Designing a nanobody against a flavin reductase

The target, a flavin reductase from Micromonosporaceae: MSGSRSHIPSRPLWYCHSCPGVPWPCPPARASLLAEYADDRTALAVYLGSNLYEALADLHRLRPNPGPDAAAVFARFLAWAVPPRAPYWPEGEPSRNQRP

The starting nanobody, numbered sequentially along its chain: QVQLQESGGGLVQPGGSLTLSCAASGYTFSDYDNGWFRQAPGKENEGVAAINNIDGRTTYADSVKGRFTISRDNAKDTVYLRMNSLKPEDTAIYYCASWDIFYVDSPDGAYWGQGTQVTVSS

Predicted structure:
């Protein structure tokens, strides 16, 4: 374990502690989390969701106008860790990309 | 249209110094964080230094702490990387990046420059 480097968030901006300029979760953190939760992806989603909530609160406190873009922060924190099962949006929102 | 243009790279001897500049246009520069990233042959892109637009805090990779300094000039829409005590392992293409942390959706979600080569060799 040479120079164990923790890829944990640095609050309140939630950059990776070890990767200058890289938003958490950084690529090494993503890889580590997928490996750690390989047998329990629901637990991973719960963990990332709680961090997402804290990050939105921190970011909103820092800059309420314009506040953080919730869809962007969701994509950053959680979307990469859950497989897509349904369309990202319900049928009530028409897509610009119509059926071919 | 957003442009980031790096300059100041080149060939330098070990122990030498260089200052990189990154001129930005096409967006409200002062609303964004800035950083310098580098990619050496055969290695992954790594963050070198970053500066936050809200409070001006800076962060550095351990390998460059004490040798490199990031700064920005909002009047000139320019971010700088002053590199001192250069070593052969600093040889890389250096990229300027600009992003809004309140809007980033991925770890590489940024505007990127084209890069400038820094070569440290005898």
């Amino acid at each position: 374990m040479s120079g164990s480097r923790s890829h944990i968030p640095s609050r309140p901006l939630w950059y990776c502690h070890s990767c200058p300029g890289v938003p958490w979760p950084c690529p090494p953190a993503r890889a580590s989390l997928l490996a750690e939760y390989a047998d329990d992806r629901t637990a991973l989603a719960v963990y990332l969701g709680s961090n997402l909530y804290e990050a939105l609160a921190d970011l909103h406190r820092l800059r309420p106008n314009p506040g953080p873009d919730a869809a962007a922060v969701f994509a950053r924190f959680l979307a990469w860790a859950v497989p897509p099962r349904a369309p990202y949006w319900p049928e009530g929102e028409p897509s610009r990309n119509q059926r071919p | 249209q957003v442009q980031l243009q790096e300059s100041g790279g080149g060939l330098v001897q070990p122990g030498g110094s260089l200052t990189l500049s990154c001129a930005a246009s096409g967006y409200t520069f002062s609303d964004y964080d800035n950083g310098w990233f580098r990619q050496a042959p055969g290695k992954e892109n790594e963050g070198v230094a970053a500066i936050n637009n809200i409070d001006g805090r800076t962060t550095y990779a351990d390998s460059v702490k004490g040798r490199f300094t990031i700064s920005r000039d909002n009047a000139k829409d320019t971010v700088y990387l002053r590199m001192n005590s250069l070593k052969p392992e600093d040889t890389a293409i250096y990229y300027c990046a600009s992003w809004d942390i309140f809007y980033v959706d991925s770890p590489d979600g940024a505007y990127w420059g084209q890069g400038t080569q820094v070569t440290v060799s005898s």

All structures and binding effects here are computed predictions of the complex, not measurements.

Step 1. What do the CDR3 edits Ile101→Val, Tyr103→Arg and Ser106→Thr do to the starting binder? Prediction: The modelled interaction gets weaker. Val101 still rests on target Tyr15 and Pro23, Arg103 still meets target Asp69, and Thr106 gives up contacts that were only marginal. The pose shifts, however, taking binder Val104 off target Pro23 and binder Asp105 off target Ala72 and Arg76. No single edit can be blamed, and the starting design remains the parent.

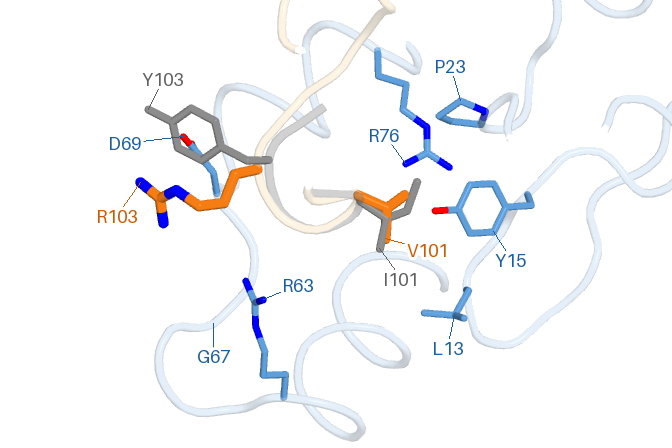
Ile101→Val and Tyr103→Arg near target Tyr15, Pro23 and Asp69, with old side chains gray, new ones orange and target residues blue. Dashes in these pictures mark polar contacts in a single prediction; the text goes by what most predictions agree on, which may be fewer bonds.

Step 2. How does the binder respond to Asp33→Glu in CDR1? Prediction: Binding is expected to weaken sharply. Asp33 hydrogen-bonds to target Tyr15 in the parent, whereas the variant cannot be placed reliably on the target. Glutamate keeps the charge but is one carbon longer, so reach may matter here. The parent keeps Asp33.

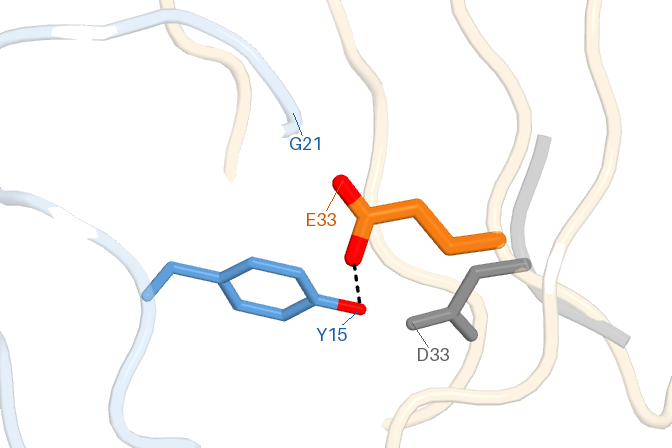
Asp33→Glu beside target Tyr15 and Gly21.

Step 3. What follows from Trp99→Gln in CDR3? Prediction: The modelled interaction gets much weaker. Trp99 hydrogen-bonds to target Tyr15 and lies against both that residue and Gly21; with glutamine, no dependable binding arrangement emerges. An amide can still form hydrogen bonds, but it probably cannot replace the broad, flat ring. The edit is dropped.

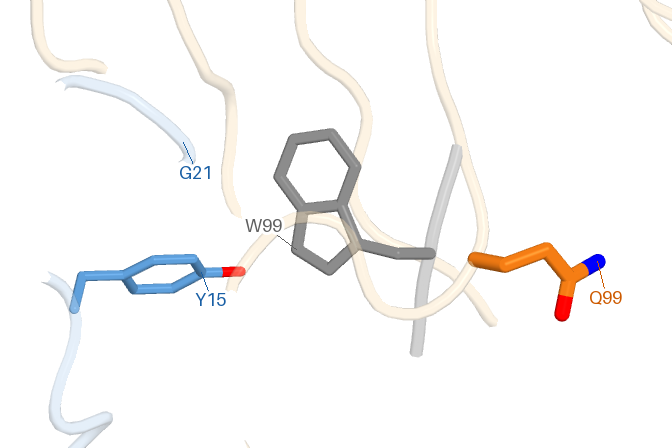
Trp99→Gln near target Tyr15 and Gly21, with the variant laid onto the parent's pose.

Step 4. What does Tyr103→Arg do on its own? Prediction: It strengthens modelled binding. Both side chains lie against target Asp69, and a positive charge plausibly suits that acidic neighbor, although no salt bridge appears. As the pose shifts, binder Asp105 settles against target Arg76 and trades their backbone-to-backbone hydrogen bond for one from its side chain. This design becomes the parent, and it suggests that the setback in step 1 involved the other edits.

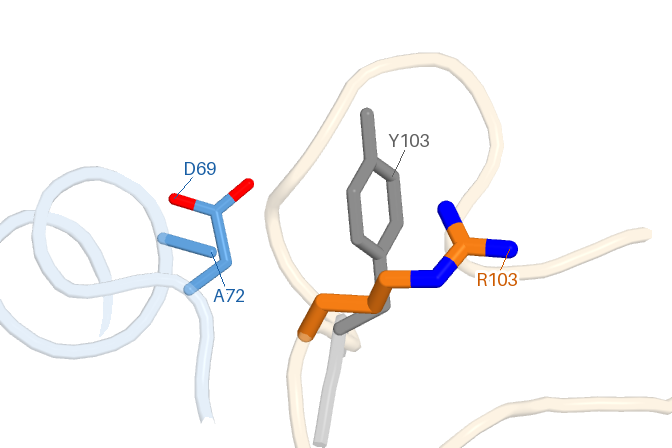
Tyr103→Arg beside target Asp69 and Ala72.

Step 5. What happens when Asp33→Val in CDR1 joins Asp100→Gln and Phe102→Gln in CDR3? Prediction: Together they are predicted to weaken binding greatly. In the parent, Asp33 hydrogen-bonds to target Tyr15 and Asp100 forms a salt bridge with target Arg63. Phe102 nestles among target Leu13, Leu59, Leu62, Arg63 and Pro68, a largely nonpolar pocket that glutamine would probably fill poorly. The variant has no trustworthy pose, and the edits' effects cannot be separated. None is kept.

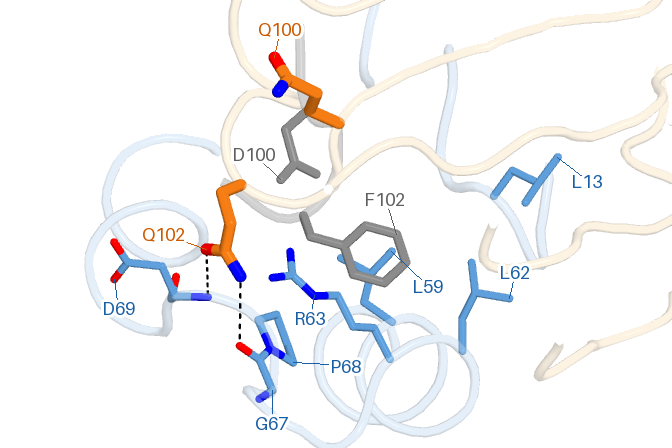
Phe102→Gln and Asp100→Gln near target Leu13, Leu59, Leu62, Arg63 and Pro68.

Step 6. How does Asp105→Ala in CDR3 affect the complex? Prediction: The modelled interaction gets stronger. Asp105 touches target Ala72 and Arg76 and hydrogen-bonds to the latter's backbone, while alanine keeps only Ala72. Elsewhere, binder Asn52 gains target Leu13 and binder Val104 leaves target Pro23. These contacts do not readily explain the gain, though a methyl group may sit against this helix more easily than a charge that must shed water. Ala105 is carried forward.

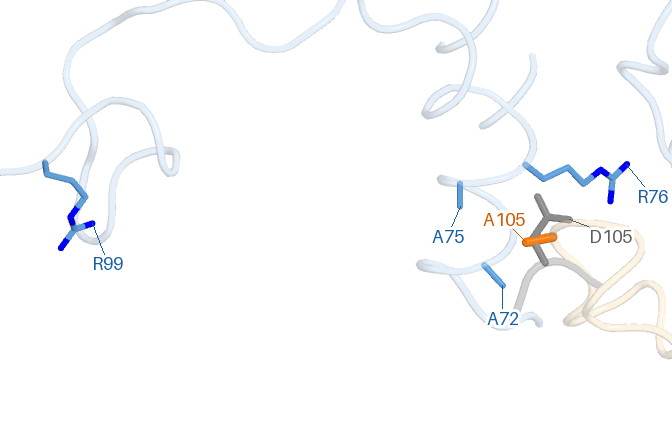
Asp105→Ala near target Ala72, Ala75 and Arg76.

Step 7. What comes of Asn52→Pro in CDR2 with Pro107→Leu and Asp108→Ser in CDR3? Prediction: This combination is predicted to strengthen binding. Pro52 keeps target Leu13 and adds Tyr15. Binder positions 107 and 108 have no stable contacts in the parent, but Leu107 now lies against target Val22, Pro23, Tyr88 and Trp89. Ser108 touches that same Trp89 and hydrogen-bonds to the backbone of target Pro87, and both new CDR3 residues make backbone-to-backbone hydrogen bonds with target Tyr88.

In the shifted pose, binder framework residues Phe37 and Asn45 also reach target Trp89, and binder Ile54 reaches target Leu62, while Ala105 leaves target Ala72. Engaging the aromatic loop is a plausible source of the gain, but the credit belongs to the edits as a group. All three enter the parent.

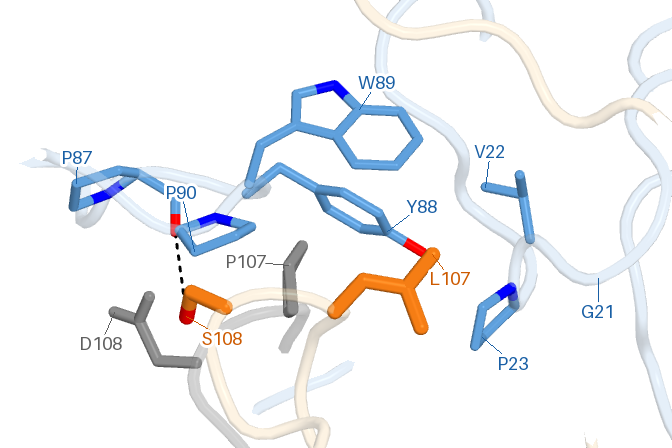
Pro107→Leu and Asp108→Ser near target Val22, Pro23, Pro87, Tyr88 and Trp89, with the old binder laid onto the new pose.

Step 8. What is the effect of Ser108→Gly in CDR3? Prediction: Modelled binding stays about the same. Glycine loses the serine's hydrogen bond to target Pro87 and its contact with Trp89, but preserves the backbone bond to target Tyr88. The main chain therefore seems to matter more here than the hydroxyl. The parent retains Ser108.

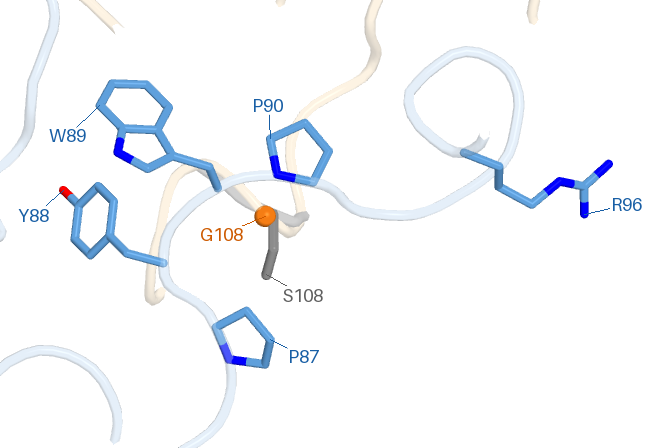
Ser108→Gly beside target Pro87, Tyr88 and Trp89.

Step 9. How does Ser106→His in CDR3 fare? Prediction: The modelled interaction is essentially unchanged. Serine touches target Tyr88; histidine keeps that contact, adds target Ala86 and hydrogen-bonds to the backbone of Pro87. Binder Val104 also returns to target Pro23. The extra contacts bring no evident benefit, and the edit is not adopted.

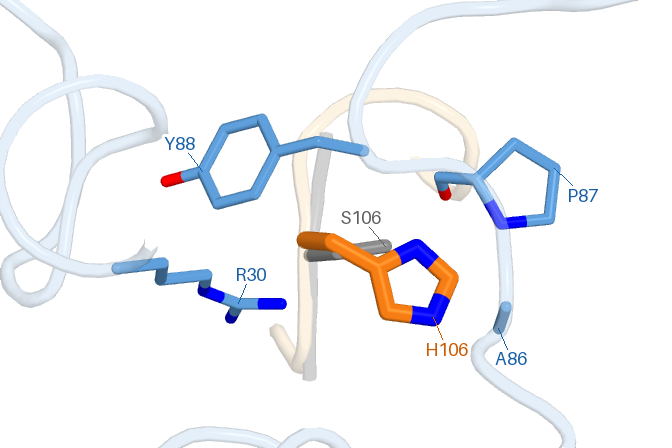
Ser106→His near target Ala86, Pro87 and Tyr88.

Step 10. What results from Ala50→Gly in CDR2 plus Leu107→Trp and Tyr111→His in CDR3? Prediction: The set is expected to weaken binding. Gly50 only grazes target Pro20, where alanine makes a steady contact, and position 111 holds no lasting contact with either side chain. Trp107 lies on target Gly21, Val22 and Pro23 but loses Tyr88, backbone bond included, and Trp89. The pose moves, and binder Phe37, Asn45 and Ser106 also leave that aromatic pair, while Ala105 regains target Ala72. Tryptophan may be too bulky, but it is not tested alone. The parent stands.

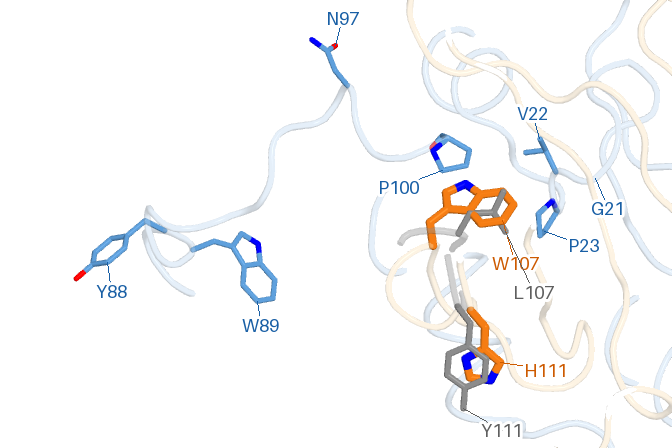
Leu107→Trp and Tyr111→His, shown with target Gly21, Val22, Pro23, Tyr88 and Trp89.

Step 11. What about Asp55→Glu in CDR2 with Phe102→Tyr and Leu107→Gly in CDR3? Prediction: The modelled interaction gets far weaker. Glu55 reaches target Leu62, where aspartate only brushes Leu13. Tyr102 hydrogen-bonds to the backbones of target Leu59 and Arg63 but loses Leu13 and Leu62, and Gly107 makes no stable contact. In the altered pose, binder Phe37 and Asn45 lose target Trp89 and binder Ile54 loses target Leu13, though Ala105 regains Ala72. The new polar bonds may not repay the lost nonpolar packing, but each edit's share is unknown. All are discarded.

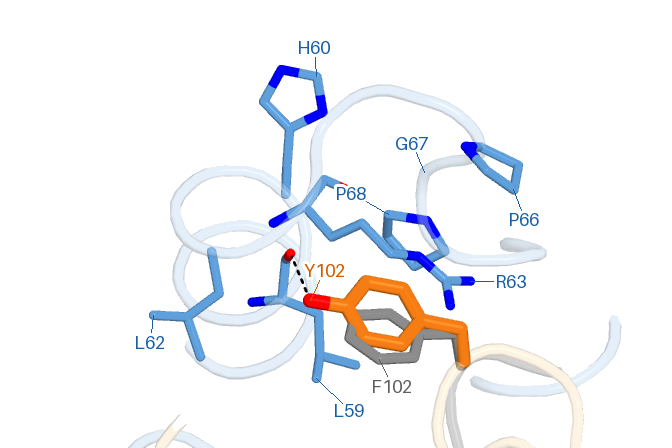
Phe102→Tyr among target Leu59, Leu62, Arg63 and Pro68.

Step 12. What does Asp100→Tyr do in CDR3? Prediction: It makes little difference to expected binding. The salt bridge with target Arg63 gives way to a hydrogen bond and packing against the same arginine, and binder Val104 picks up target Pro23. A negative charge appears to be optional here. The parent keeps Asp100.

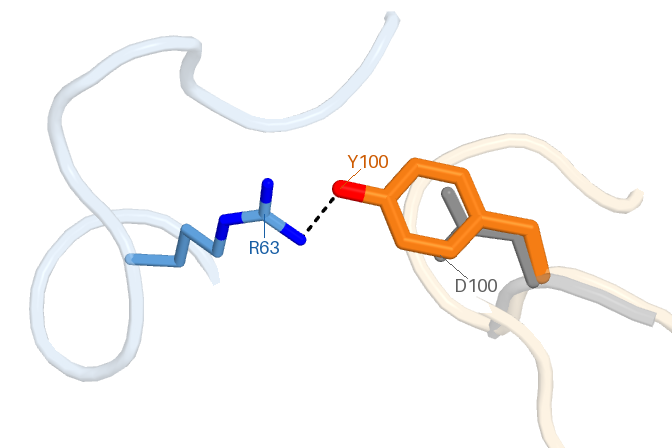
Asp100→Tyr beside target Arg63.

Step 13. How does the complex respond to Ser106→Phe in CDR3? Prediction: Computed binding holds roughly level. Phenylalanine lies against target Arg30 in place of the serine's partner, Tyr88. There seems to be room for a ring, but no reward for one, and Ser106 stays.

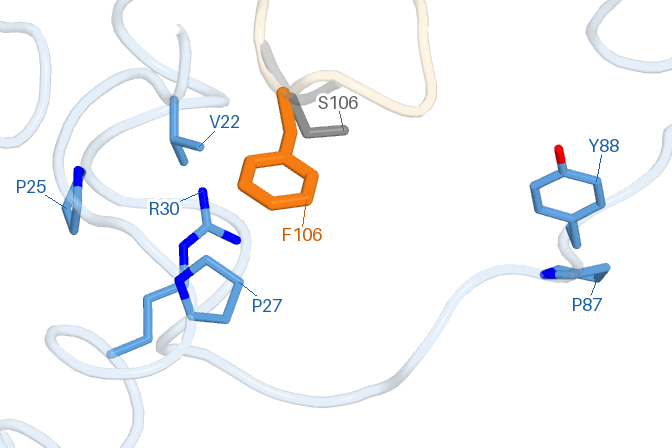
Ser106→Phe near target Arg30 and Tyr88.

Step 14. What happens with Asp100→Ser in CDR3? Prediction: The modelled interaction is about as strong as before. The salt bridge disappears and serine hardly reaches target Arg63, while binder Ile101 gains target Leu13. Taken with step 12, this suggests that the bridge contributes little and that the loss in step 5 probably involves position 33 or 102. The parent is unchanged.

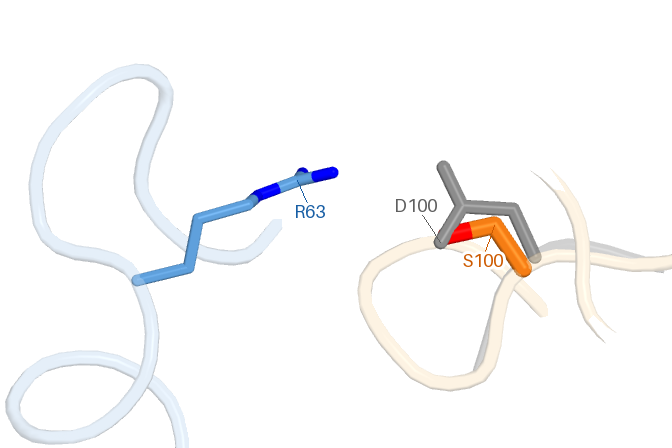
Asp100→Ser beside target Arg63.

Step 15. What is the result of Ile54→Leu in CDR2? Prediction: No real change in binding is expected. Isoleucine touches target Leu13 and Leu62, and leucine touches only Leu62. Either branched nonpolar side chain apparently suits this leucine-rich patch. Ile54 remains.

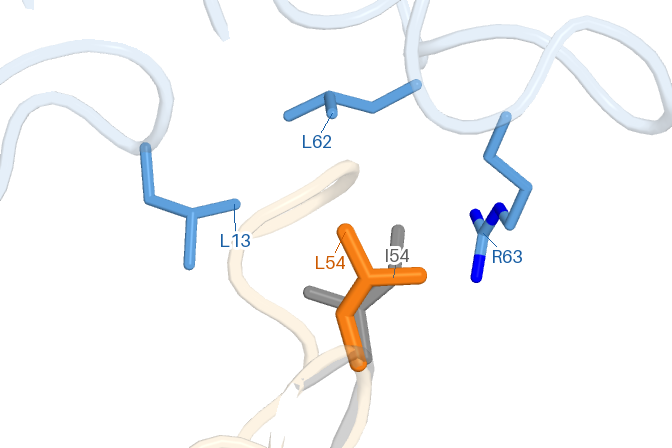
Ile54→Leu near target Leu13 and Leu62.

Step 16. What does Leu107→Ile do in CDR3? Prediction: Modelled binding barely moves. Isoleucine keeps target Pro23 but loses Val22, Trp89 and Tyr88, including the backbone bond. Binder Phe37 and Asn45 also leave target Trp89, and Ser106 leaves target Tyr88. The contacts do not explain why this costs so little, and they warn against blaming steps 10 and 11 solely on losing that loop. The parent keeps Leu107.

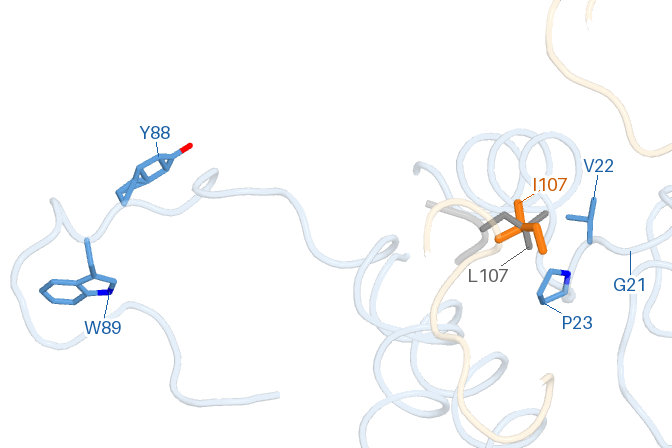
Leu107→Ile near target Val22, Pro23, Tyr88 and Trp89.

Step 17. How does Ser106→Met in CDR3 affect binding? Prediction: The modelled interaction is much the same. The long, flexible methionine keeps target Tyr88 and adds Arg30 and Ala86. As with histidine and phenylalanine, a larger side chain offers no clear advantage, and the edit is left out.

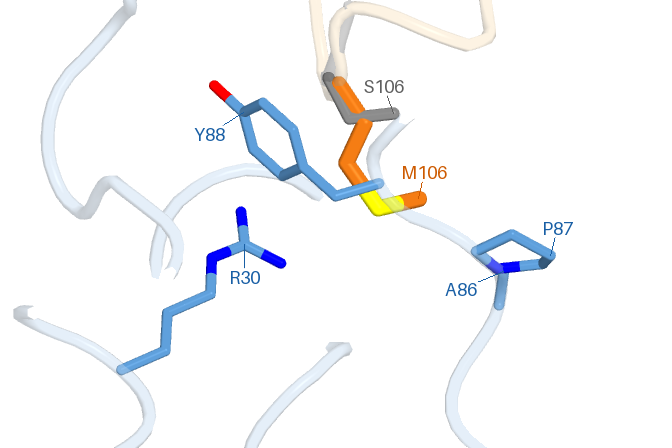
Ser106→Met near target Arg30, Ala86 and Tyr88.

The best design is the parent made in step 7, carrying Asn52→Pro, Tyr103→Arg, Asp105→Ala, Pro107→Leu and Asp108→Ser. Its interface is modelled with confidence, and it is predicted to bind far more strongly than the starting nanobody.

Its sequence: QVQLQESGGGLVQPGGSLTLSCAASGYTFSDYDNGWFRQAPGKENEGVAAIPNIDGRTTYADSVKGRFTISRDNAKDTVYLRMNSLKPEDTAIYYCASWDIFRVASLSGAYWGQGTQVTVSS

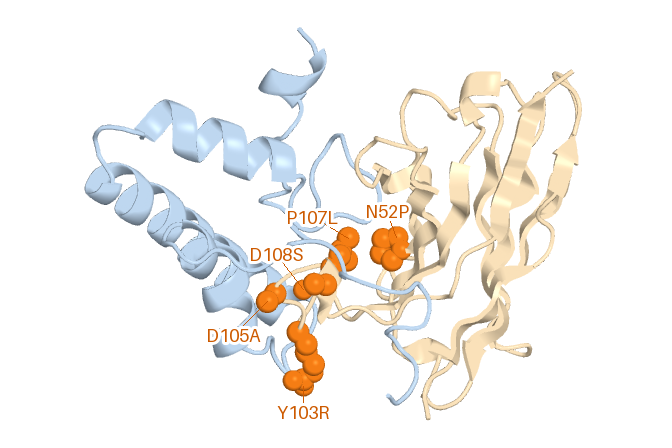
The whole final complex, with the target pale blue, the binder pale orange and side chains that differ from the start as orange spheres.

What does this target want from a binder? The predictions favor a largely nonpolar interface led by CDR3. Binder Trp99 supplies a large aromatic ring at target Tyr15, flanked by Ile101 and Pro52. Phe102 fills the pocket around target Leu59, Leu62 and Pro68, although it is never edited alone. Arginine is favored over tyrosine at binder position 103, beside target Asp69, and alanine over aspartate at 105, against the helix bearing target Ala75.

A branched nonpolar side chain suits binder position 107, near target Pro23. With leucine there and a small residue at 108, the binder's backbone pairs with target Tyr88 while its framework residues Phe37, Asn45 and Trp112 gather around target Trp89, though the isoleucine variant fares similarly without much of this. Binder positions 100 and 106 tolerate varied side chains, and 54 takes isoleucine or leucine.

The predictions argue most directly against lengthening binder Asp33 to glutamate or replacing Trp99 with glutamine. More polar residues at 102, and glycine or tryptophan at 107, are also suspect, but only on the evidence of combined edits. Extra contacts alone do not assure stronger predicted binding.